Q: What surface does the binder cover? The target is a DUF3006 domain-containing protein from Sporomusaceae, possibly just one domain of it, and the binder is an antibody Fv.

Target: MRLKAVIDRFEGSKAVLLAGEQEIGVNWPSELLPEAKEGDILAIEITVDVEATQQARAEIDALFEQIIRQDGNNNN

Starting design: VH: QITLKESGPTLVKPTQTLTLTCTVSGFELKPRRINWIRQPPGKALEWLGVIFLKGGTDYNAAFMSRLTITKDNSKNQVVLTMNNMDPVDTATYYCARPMGTKDGNALEYWGQGTLVTVSS VL: DIQMTQSPSSLSASVGDRVTITCKASQDIEKFLAWYQQKPGKAPKLLIYDASTLQTGVPDRFSGSGYGTDFTFTISSLQPEDIATYFCQQYNSKPYTFGQGTKLEIK

Backbone model:
Amino acid sequence: MRLKAVIDRFEGSKAVLLAGEQEIGVNWPSELLPEAKEGDILAIEITVDVEATQQARAEIDALFEQIIRQDGNNNN
Amino acid sequence: QITLKESGPTLVKPTQTLTLTCTVSGFELKPRRINWIRQPPGKALEWLGVIFLKGGTDYNAAFMSRLTITKDNSKNQVVLTMNNMDPVDTATYYCARPMGTKDGNALEYWGQGTLVTVSS
Amino acid sequence: DIQMTQSPSSLSASVGDRVTITCKASQDIEKFLAWYQQKPGKAPKLLIYDASTLQTGVPDRFSGSGYGTDFTFTISSLQPEDIATYFCQQYNSKPYTFGQGTKLEIK
Repeated sequence: MRLKAVIDRFEGSKAVLLAGEQEIGVNWPSELLPEAKEGDILAIEITVDVEATQQARAEIDALFEQIIRQDGNNNN
Repeated sequence: QITLKESGPTLVKPTQTLTLTCTVSGFELKPRRINWIRQPPGKALEWLGVIFLKGGTDYNAAFMSRLTITKDNSKNQVVLTMNNMDPVDTATYYCARPMGTKDGNALEYWGQGTLVTVSS
Repeated sequence: DIQMTQSPSSLSASVGDRVTITCKASQDIEKFLAWYQQKPGKAPKLLIYDASTLQTGVPDRFSGSGYGTDFTFTISSLQPEDIATYFCQQYNSKPYTFGQGTKLEIK
């Protein structure tokens, strides 16, 4: 997904962004922005990291399988 | 080269409406927000409000019932309107531009200030 | 509203002295504090922002420190042209609020 947002203002540790053609207000931590000024236009690209998602699911499945084995072994 | 200048000085009678114009030069007004601040004689500065890039505003609650700030980018002007003036509103009024960066957002540029006197 | 309390309210010092002014916030404002200098009949001038960062063109005898609620402004060696009122301002949350000022005079 690709969209543009204007930095409307900085307020404390947060920026208020106006995102997309509809100018949806978004509060965004300033530390998660590059060097930027009020009025700058950000180009934003959002994609799902499929590899990281699959790895995270595999780690959860492995933990769950390990818990089930321990439960079965305890019946001995 | 960056300047802000308030209109005035102004003498206003109680209950009348104050209108001040901040004219800017040396920078493009459109991507900038402008604050209004006042200083009563011998007293601390008071923040009045701010107008944002797209014309939205945020006002100090103490003044918001009688305060309007507007912005005309084509004229490089920001206008303060304050209704129902009272002698306690006598002060020097400033417009000011913040730095506008994520690592610095203090009020960097101030106008010279304009005296507003409210008396019968 | 966040109250900003400055100490002292006035101060007399000699040329060459080290001058220290403090500012206390009634709530945590992180680093979002500025120090201004105001000479009689003039607009405030920004000296320090984000508690400790010196504004461009300001002499390095001026410095600031602090985080959270307790802030310090220092002039390492007072000069005659430093006669002014100094005040802090928080810009962490609205309404932005100012300290009452410290009037600095030369003995």

A: It covers strand and loop residues from Asp8 to Ser13, Glu23, and a loop around Leu33 to Glu38, a surface rich in acidic side chains. Structures and outcomes alike are computed, with each effect judged from a predicted interface rather than measured. HC and LC mark the binder's heavy and light chains, each numbered sequentially; unprefixed residues are the target's.

Q: Each round is compared with the best design so far, the reference. What do HC F52E and LC K94Y do to the starting design?

A: Predicted affinity rises, making this the reference. HC Glu52 still packs against Arg9 and adds a salt bridge, although it lies near acidic Asp8. LC Tyr94 gives up lysine's salt bridge to Glu11 but removes a positive charge beside Arg9 and rests against both. Either replacement could be responsible.

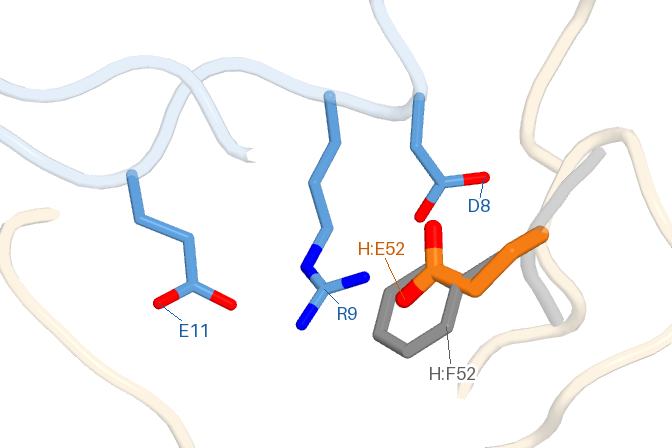
HC F52E with Asp8, Arg9 and Glu11; old side chains are gray, new ones orange and target residues blue. Throughout, dashed lines are the polar contacts of just the one model drawn; the discussion ignores those that don't recur across predictions.

Q: What about HC P31A with HC L53Y?

A: The pair is predicted to be deleterious. HC Ala31 only grazes Glu38 and Gly39, as proline does. HC Tyr53 keeps leucine's contacts with Val6 and Asp8 and reaches Gly39, but LC Tyr94 leaves Arg9. The larger ring may shift the fit.

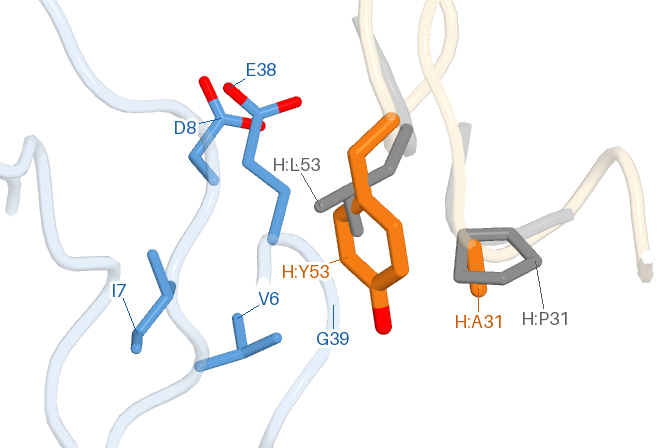
HC L53Y and HC P31A with Val6, Asp8, Glu38 and Gly39.

Q: And HC P31L with HC E52F?

A: This is expected to be a stronger binder, and both replacements carry forward. HC Leu31 settles against Gly39, which proline hardly reaches. The restored HC Phe52 lies against Arg9, without the salt bridge but also without a negative charge beside Asp8. Added packing and less repulsion may outweigh that lost bridge.

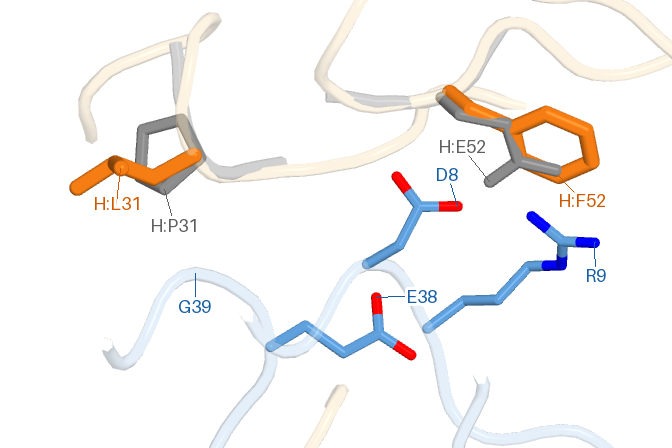
HC E52F and HC P31L with Asp8, Arg9, Glu38 and Gly39.

Q: How do HC F52Y and LC F32Y fare?

A: The predicted effect is negative. Both rings keep their partners, and LC Tyr32 adds hydrogen bonds to the Gly12 and Ser13 backbone. However, LC Asn92 loses its backbone bond to Gly12 and HC Thr101 leaves Lys37, so accommodating the hydroxyls may cost contacts elsewhere.

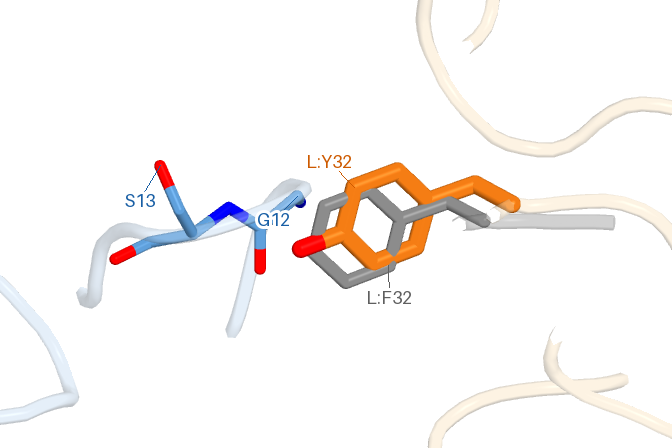
LC F32Y with Gly12 and Ser13.

Q: What happens with HC G100K and LC Y94A?

A: Predicted affinity falls sharply. In the reference, HC Gly100 bonds backbone to backbone with Glu38, and LC Tyr94 rests on Glu11. The variant cannot be placed reliably, so its contacts offer no explanation.

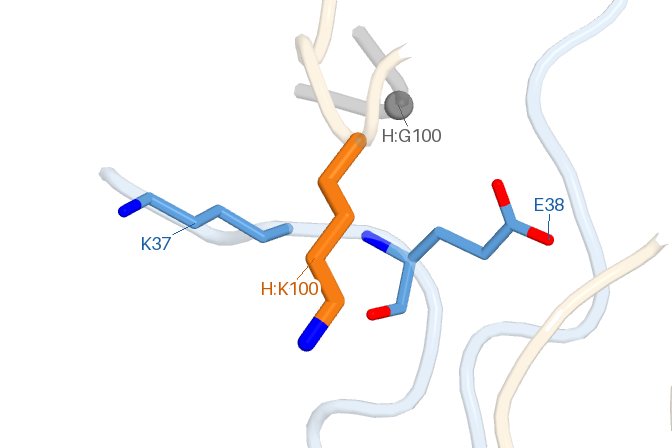
HC G100K with Lys37 and Glu38.

Q: And HC P98H with LC F32Y?

A: Together they are predicted to be neutral, and the reference stands. HC His98 loses proline's faint touch on Glu38. LC Tyr32 again bonds to Gly12 and Ser13 while the LC Asn92 bond disappears. This hints that HC F52Y is the costlier half of the tyrosine pair, without isolating it.

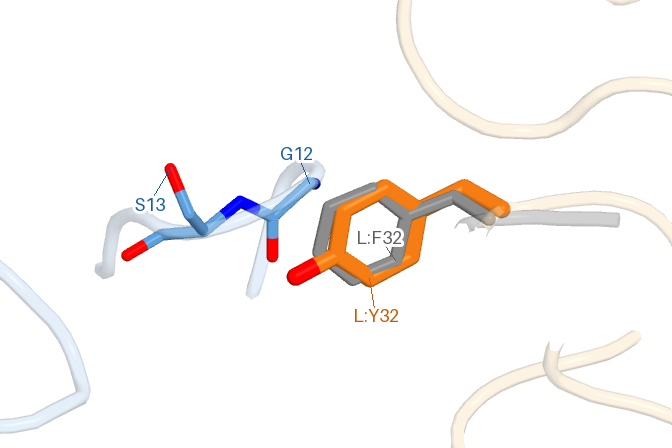
LC F32Y beside Gly12 and Ser13.

Q: What of HC R32Q with HC N105V?

A: The variant is predicted to bind worse. HC Gln32 removes a positive charge near Lys37 but loses arginine's hydrogen bond to the Glu38 backbone. HC Val105 touches Phe10 but cannot bond to its backbone as asparagine does. These backbone groups may need polar partners.

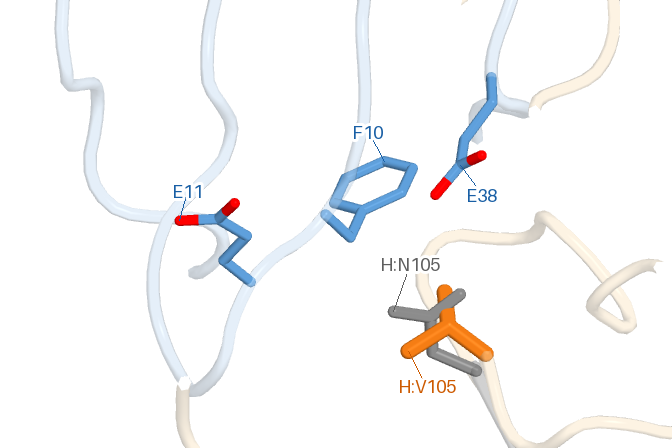
HC N105V with Phe10, Glu11 and Glu38.

Q: How about LC F32S and LC N92K?

A: A much weaker binder is expected. LC Phe32 covers Gly12 and Ser13, whereas serine scarcely reaches Gly12, and LC Lys92 loses asparagine's backbone bond to Gly12. Glycine leaves the target backbone exposed, which plausibly suits a broad, flat ring.

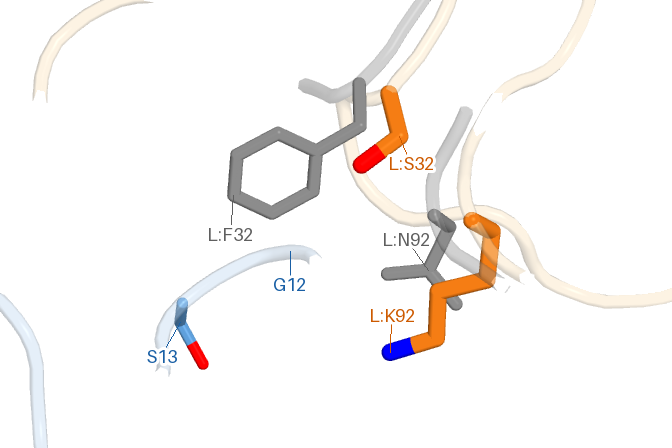
LC F32S and LC N92K with Gly12 and Ser13.

Q: What do HC R33D and LC Y94A give?

A: Predicted affinity falls. HC Arg33 packs against Arg9, bonds to the Phe10 backbone and forms a salt bridge with Glu38. Aspartate makes a backbone hydrogen bond to Glu38 but brings like charges together, while LC Ala94 no longer reaches Glu11. Repulsion and lost packing may both contribute.

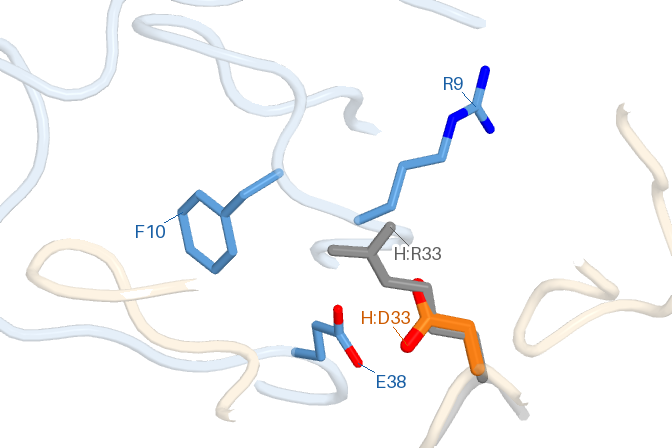
HC R33D with Arg9, Phe10 and Glu38.

Q: And HC R32N with HC L53K?

A: They are predicted to be strongly deleterious. The arginine that bonds to the Glu38 backbone and the leucine lying against Asp8 are both gone. No dependable arrangement of the complex emerges, leaving the cause open.

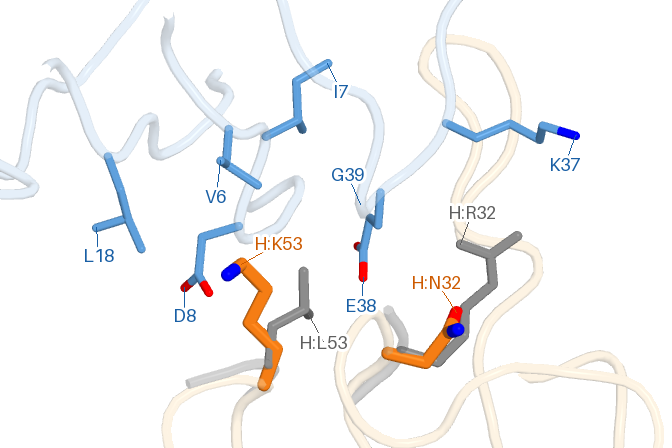
HC L53K and HC R32N with Val6, Asp8, Lys37 and Glu38.

Q: What about HC R33L with LC N92S?

A: Predicted affinity is about unchanged, so neither is kept. HC Leu33 lacks the salt bridge but still contacts Arg9 and Glu38, with a backbone hydrogen bond to the latter. LC Ser92 preserves the backbone bond to Gly12. A positive charge at HC position 33 therefore seems dispensable.

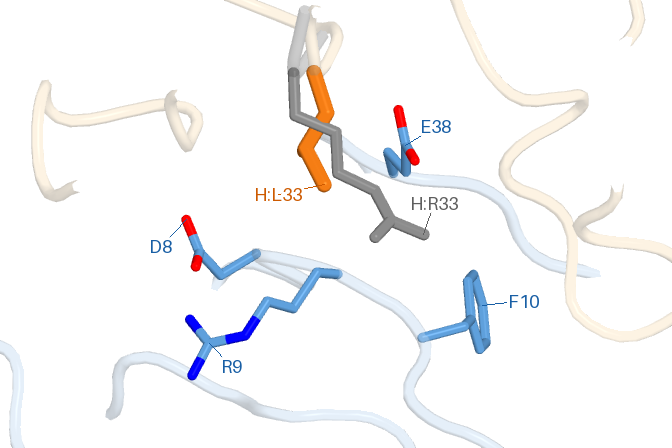
HC R33L with Asp8, Arg9, Phe10 and Glu38.

Q: How do HC K54L and HC T101I compare?

A: This design is expected to be a weaker binder. HC Leu54 touches Leu18 and Glu23 but forfeits lysine's salt bridge to Glu23, a plausible cost. HC Ile101 meets Lys37 as threonine does, though neighboring HC Lys102 stops packing against Leu33.

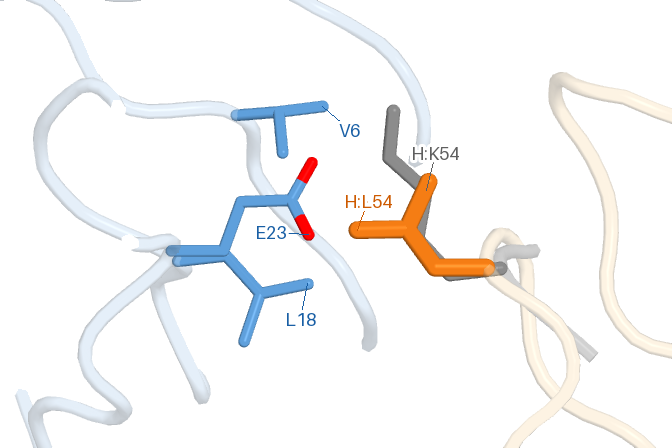
HC K54L with Val6, Leu18 and Glu23.

Q: And HC L31I with HC F52Y?

A: The predicted effect is negative. HC Ile31 only brushes Gly39, where leucine packs, and HC Tyr52 stays on Arg9. As in the other round with this tyrosine, HC Thr101 and LC Asn92 lose contacts, suggesting that the hydroxyl disturbs the fit.

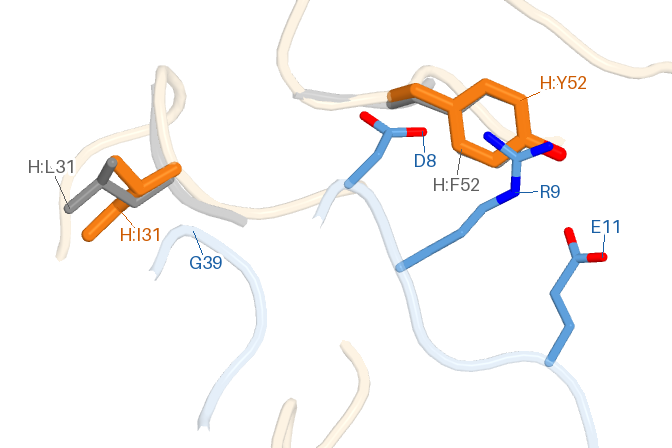
HC F52Y and HC L31I with Asp8, Arg9, Glu11 and Gly39.

Q: What comes of HC F52I and HC T101P?

A: The variant is predicted to bind far worse. The reference residues lean on Arg9 and Lys37 respectively, but the new placement is too uncertain to interpret. Proline might distort the loop, or isoleucine might substitute poorly for a flat ring.

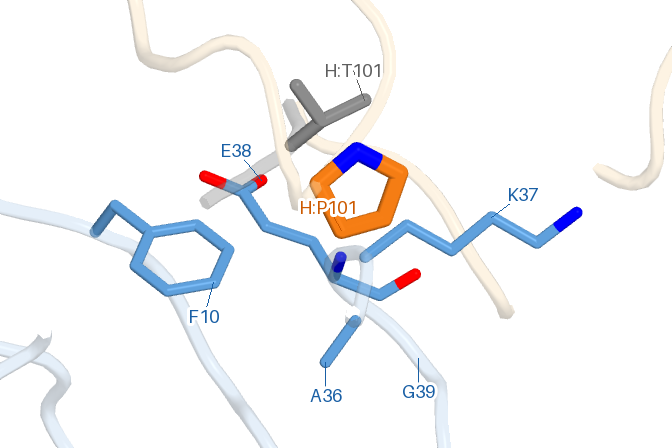
HC T101P, overlaid on the reference pose, with Phe10 and Ala36 to Gly39.

Q: What about HC R33T with HC K54R?

A: The pair is predicted to be beneficial and gives the new reference. HC Thr33 trades arginine's salt bridge for backbone and side-chain hydrogen bonds to Glu38. HC Arg54 retains the Leu18 contact and Glu23 salt bridge, and also packs against Glu23. HC Leu53 gains a backbone bond to Asp8, and HC Lys102 reaches Ser30 and Pro34. The loops may seat more closely, though neither replacement can take sole credit.

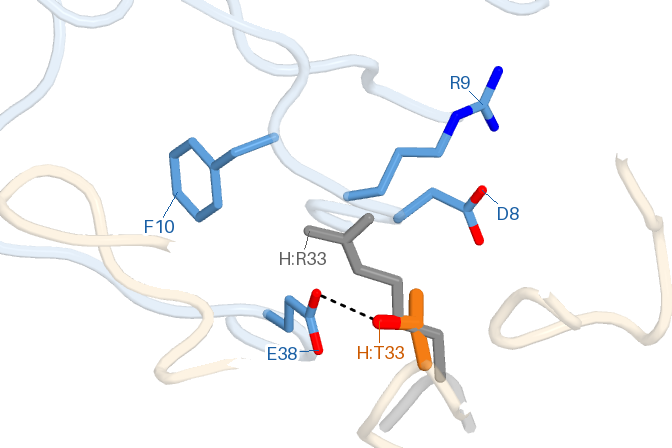
HC R33T with Asp8, Arg9, Phe10 and Glu38.

Q: And HC L31I with LC N92H?

A: The predicted effect is neutral, leaving the reference in place. Here HC Ile31 packs against Gly39 as leucine does. LC His92 keeps the Gly12 bond, which uses backbone atoms and so may tolerate several side chains.

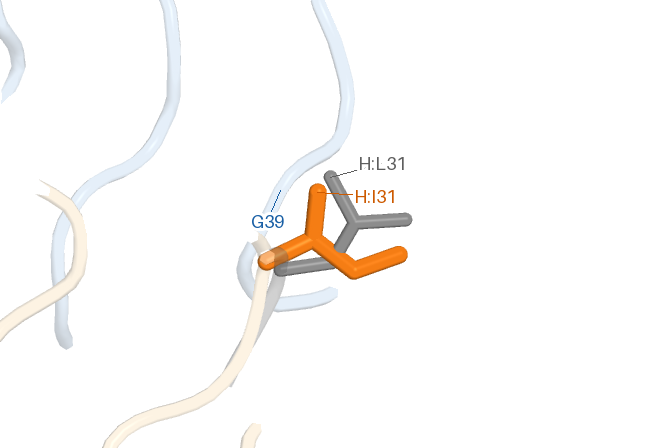
HC L31I with Gly39.

Q: How do HC F52G and LC N92D fare?

A: Predicted affinity falls. HC Gly52 has no ring to lay against Arg9 and only skims Asp8, while LC Asp92 keeps the Gly12 bond. New salt bridges, from HC Asp58 to Arg9 and HC Arg32 to Glu38, apparently fail to compensate.

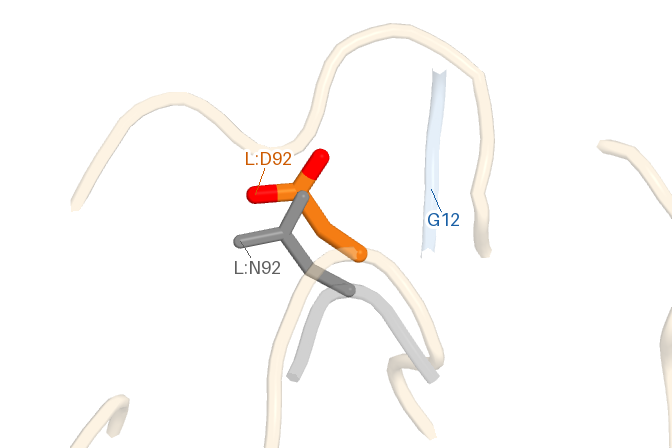
LC N92D with Gly12.

Q: What do HC G100R and LC Y91S do?

A: They are predicted to be highly deleterious. HC Arg100 keeps the backbone bond to Glu38 but presses a positive charge against Lys37, and HC Lys102 loses contacts with Leu33, Pro34 and Ala36. LC Ser91, like tyrosine, hardly meets Gly12. Crowding and repulsion are plausible, although the tyrosine might also support the antibody's own structure.

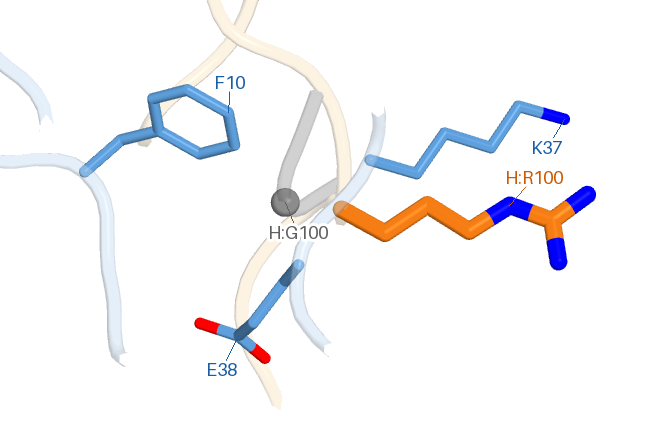
HC G100R with Phe10, Lys37 and Glu38.

Q: Which design comes out best overall?

A: The one carrying HC P31L, HC R33T, HC K54R and LC K94Y. It is predicted to bind far better than the start, with a confidently modelled interface.

Its sequence: VH: QITLKESGPTLVKPTQTLTLTCTVSGFELKLRTINWIRQPPGKALEWLGVIFLRGGTDYNAAFMSRLTITKDNSKNQVVLTMNNMDPVDTATYYCARPMGTKDGNALEYWGQGTLVTVSS VL: DIQMTQSPSSLSASVGDRVTITCKASQDIEKFLAWYQQKPGKAPKLLIYDASTLQTGVPDRFSGSGYGTDFTFTISSLQPEDIATYFCQQYNSYPYTFGQGTKLEIK

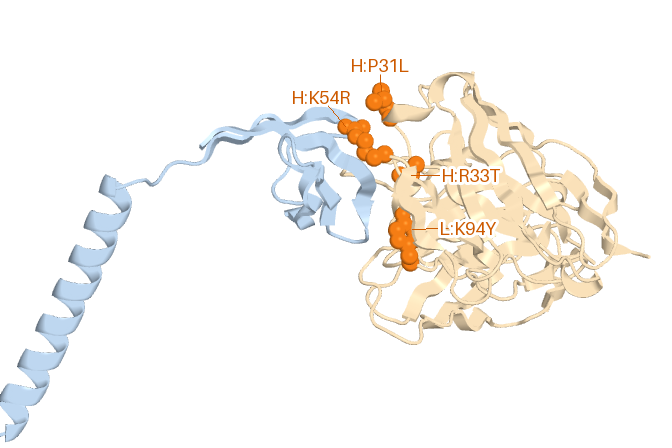
The whole final complex, with the target pale blue, the binder pale orange and side chains differing from the start as orange spheres.

Q: What does this target want from a binder?

A: The predictions favor aromatic rings along the stretch from Arg9 to Ser13: HC Phe52 on Arg9, LC Tyr94 on Glu11, and LC Phe32 over Gly12 and Ser13. Leucines suit HC positions 31 and 53, against Gly39 and Asp8. Glu38 is served by small, polar HC Thr33 and the backbone of HC Gly100, and Glu23 by positive HC Arg54. HC Lys102, HC Asn105 and LC Asn92 supply hydrogen bonds to the target backbone.

Because the replacements come in pairs, the cautions are inferences. The predictions disfavor long positive side chains at HC position 100, aspartate at HC position 33, tyrosine or glycine at HC position 52, and small residues in place of those light-chain rings. Even on this acidic surface, adding positive charge is no general route to better predicted binding.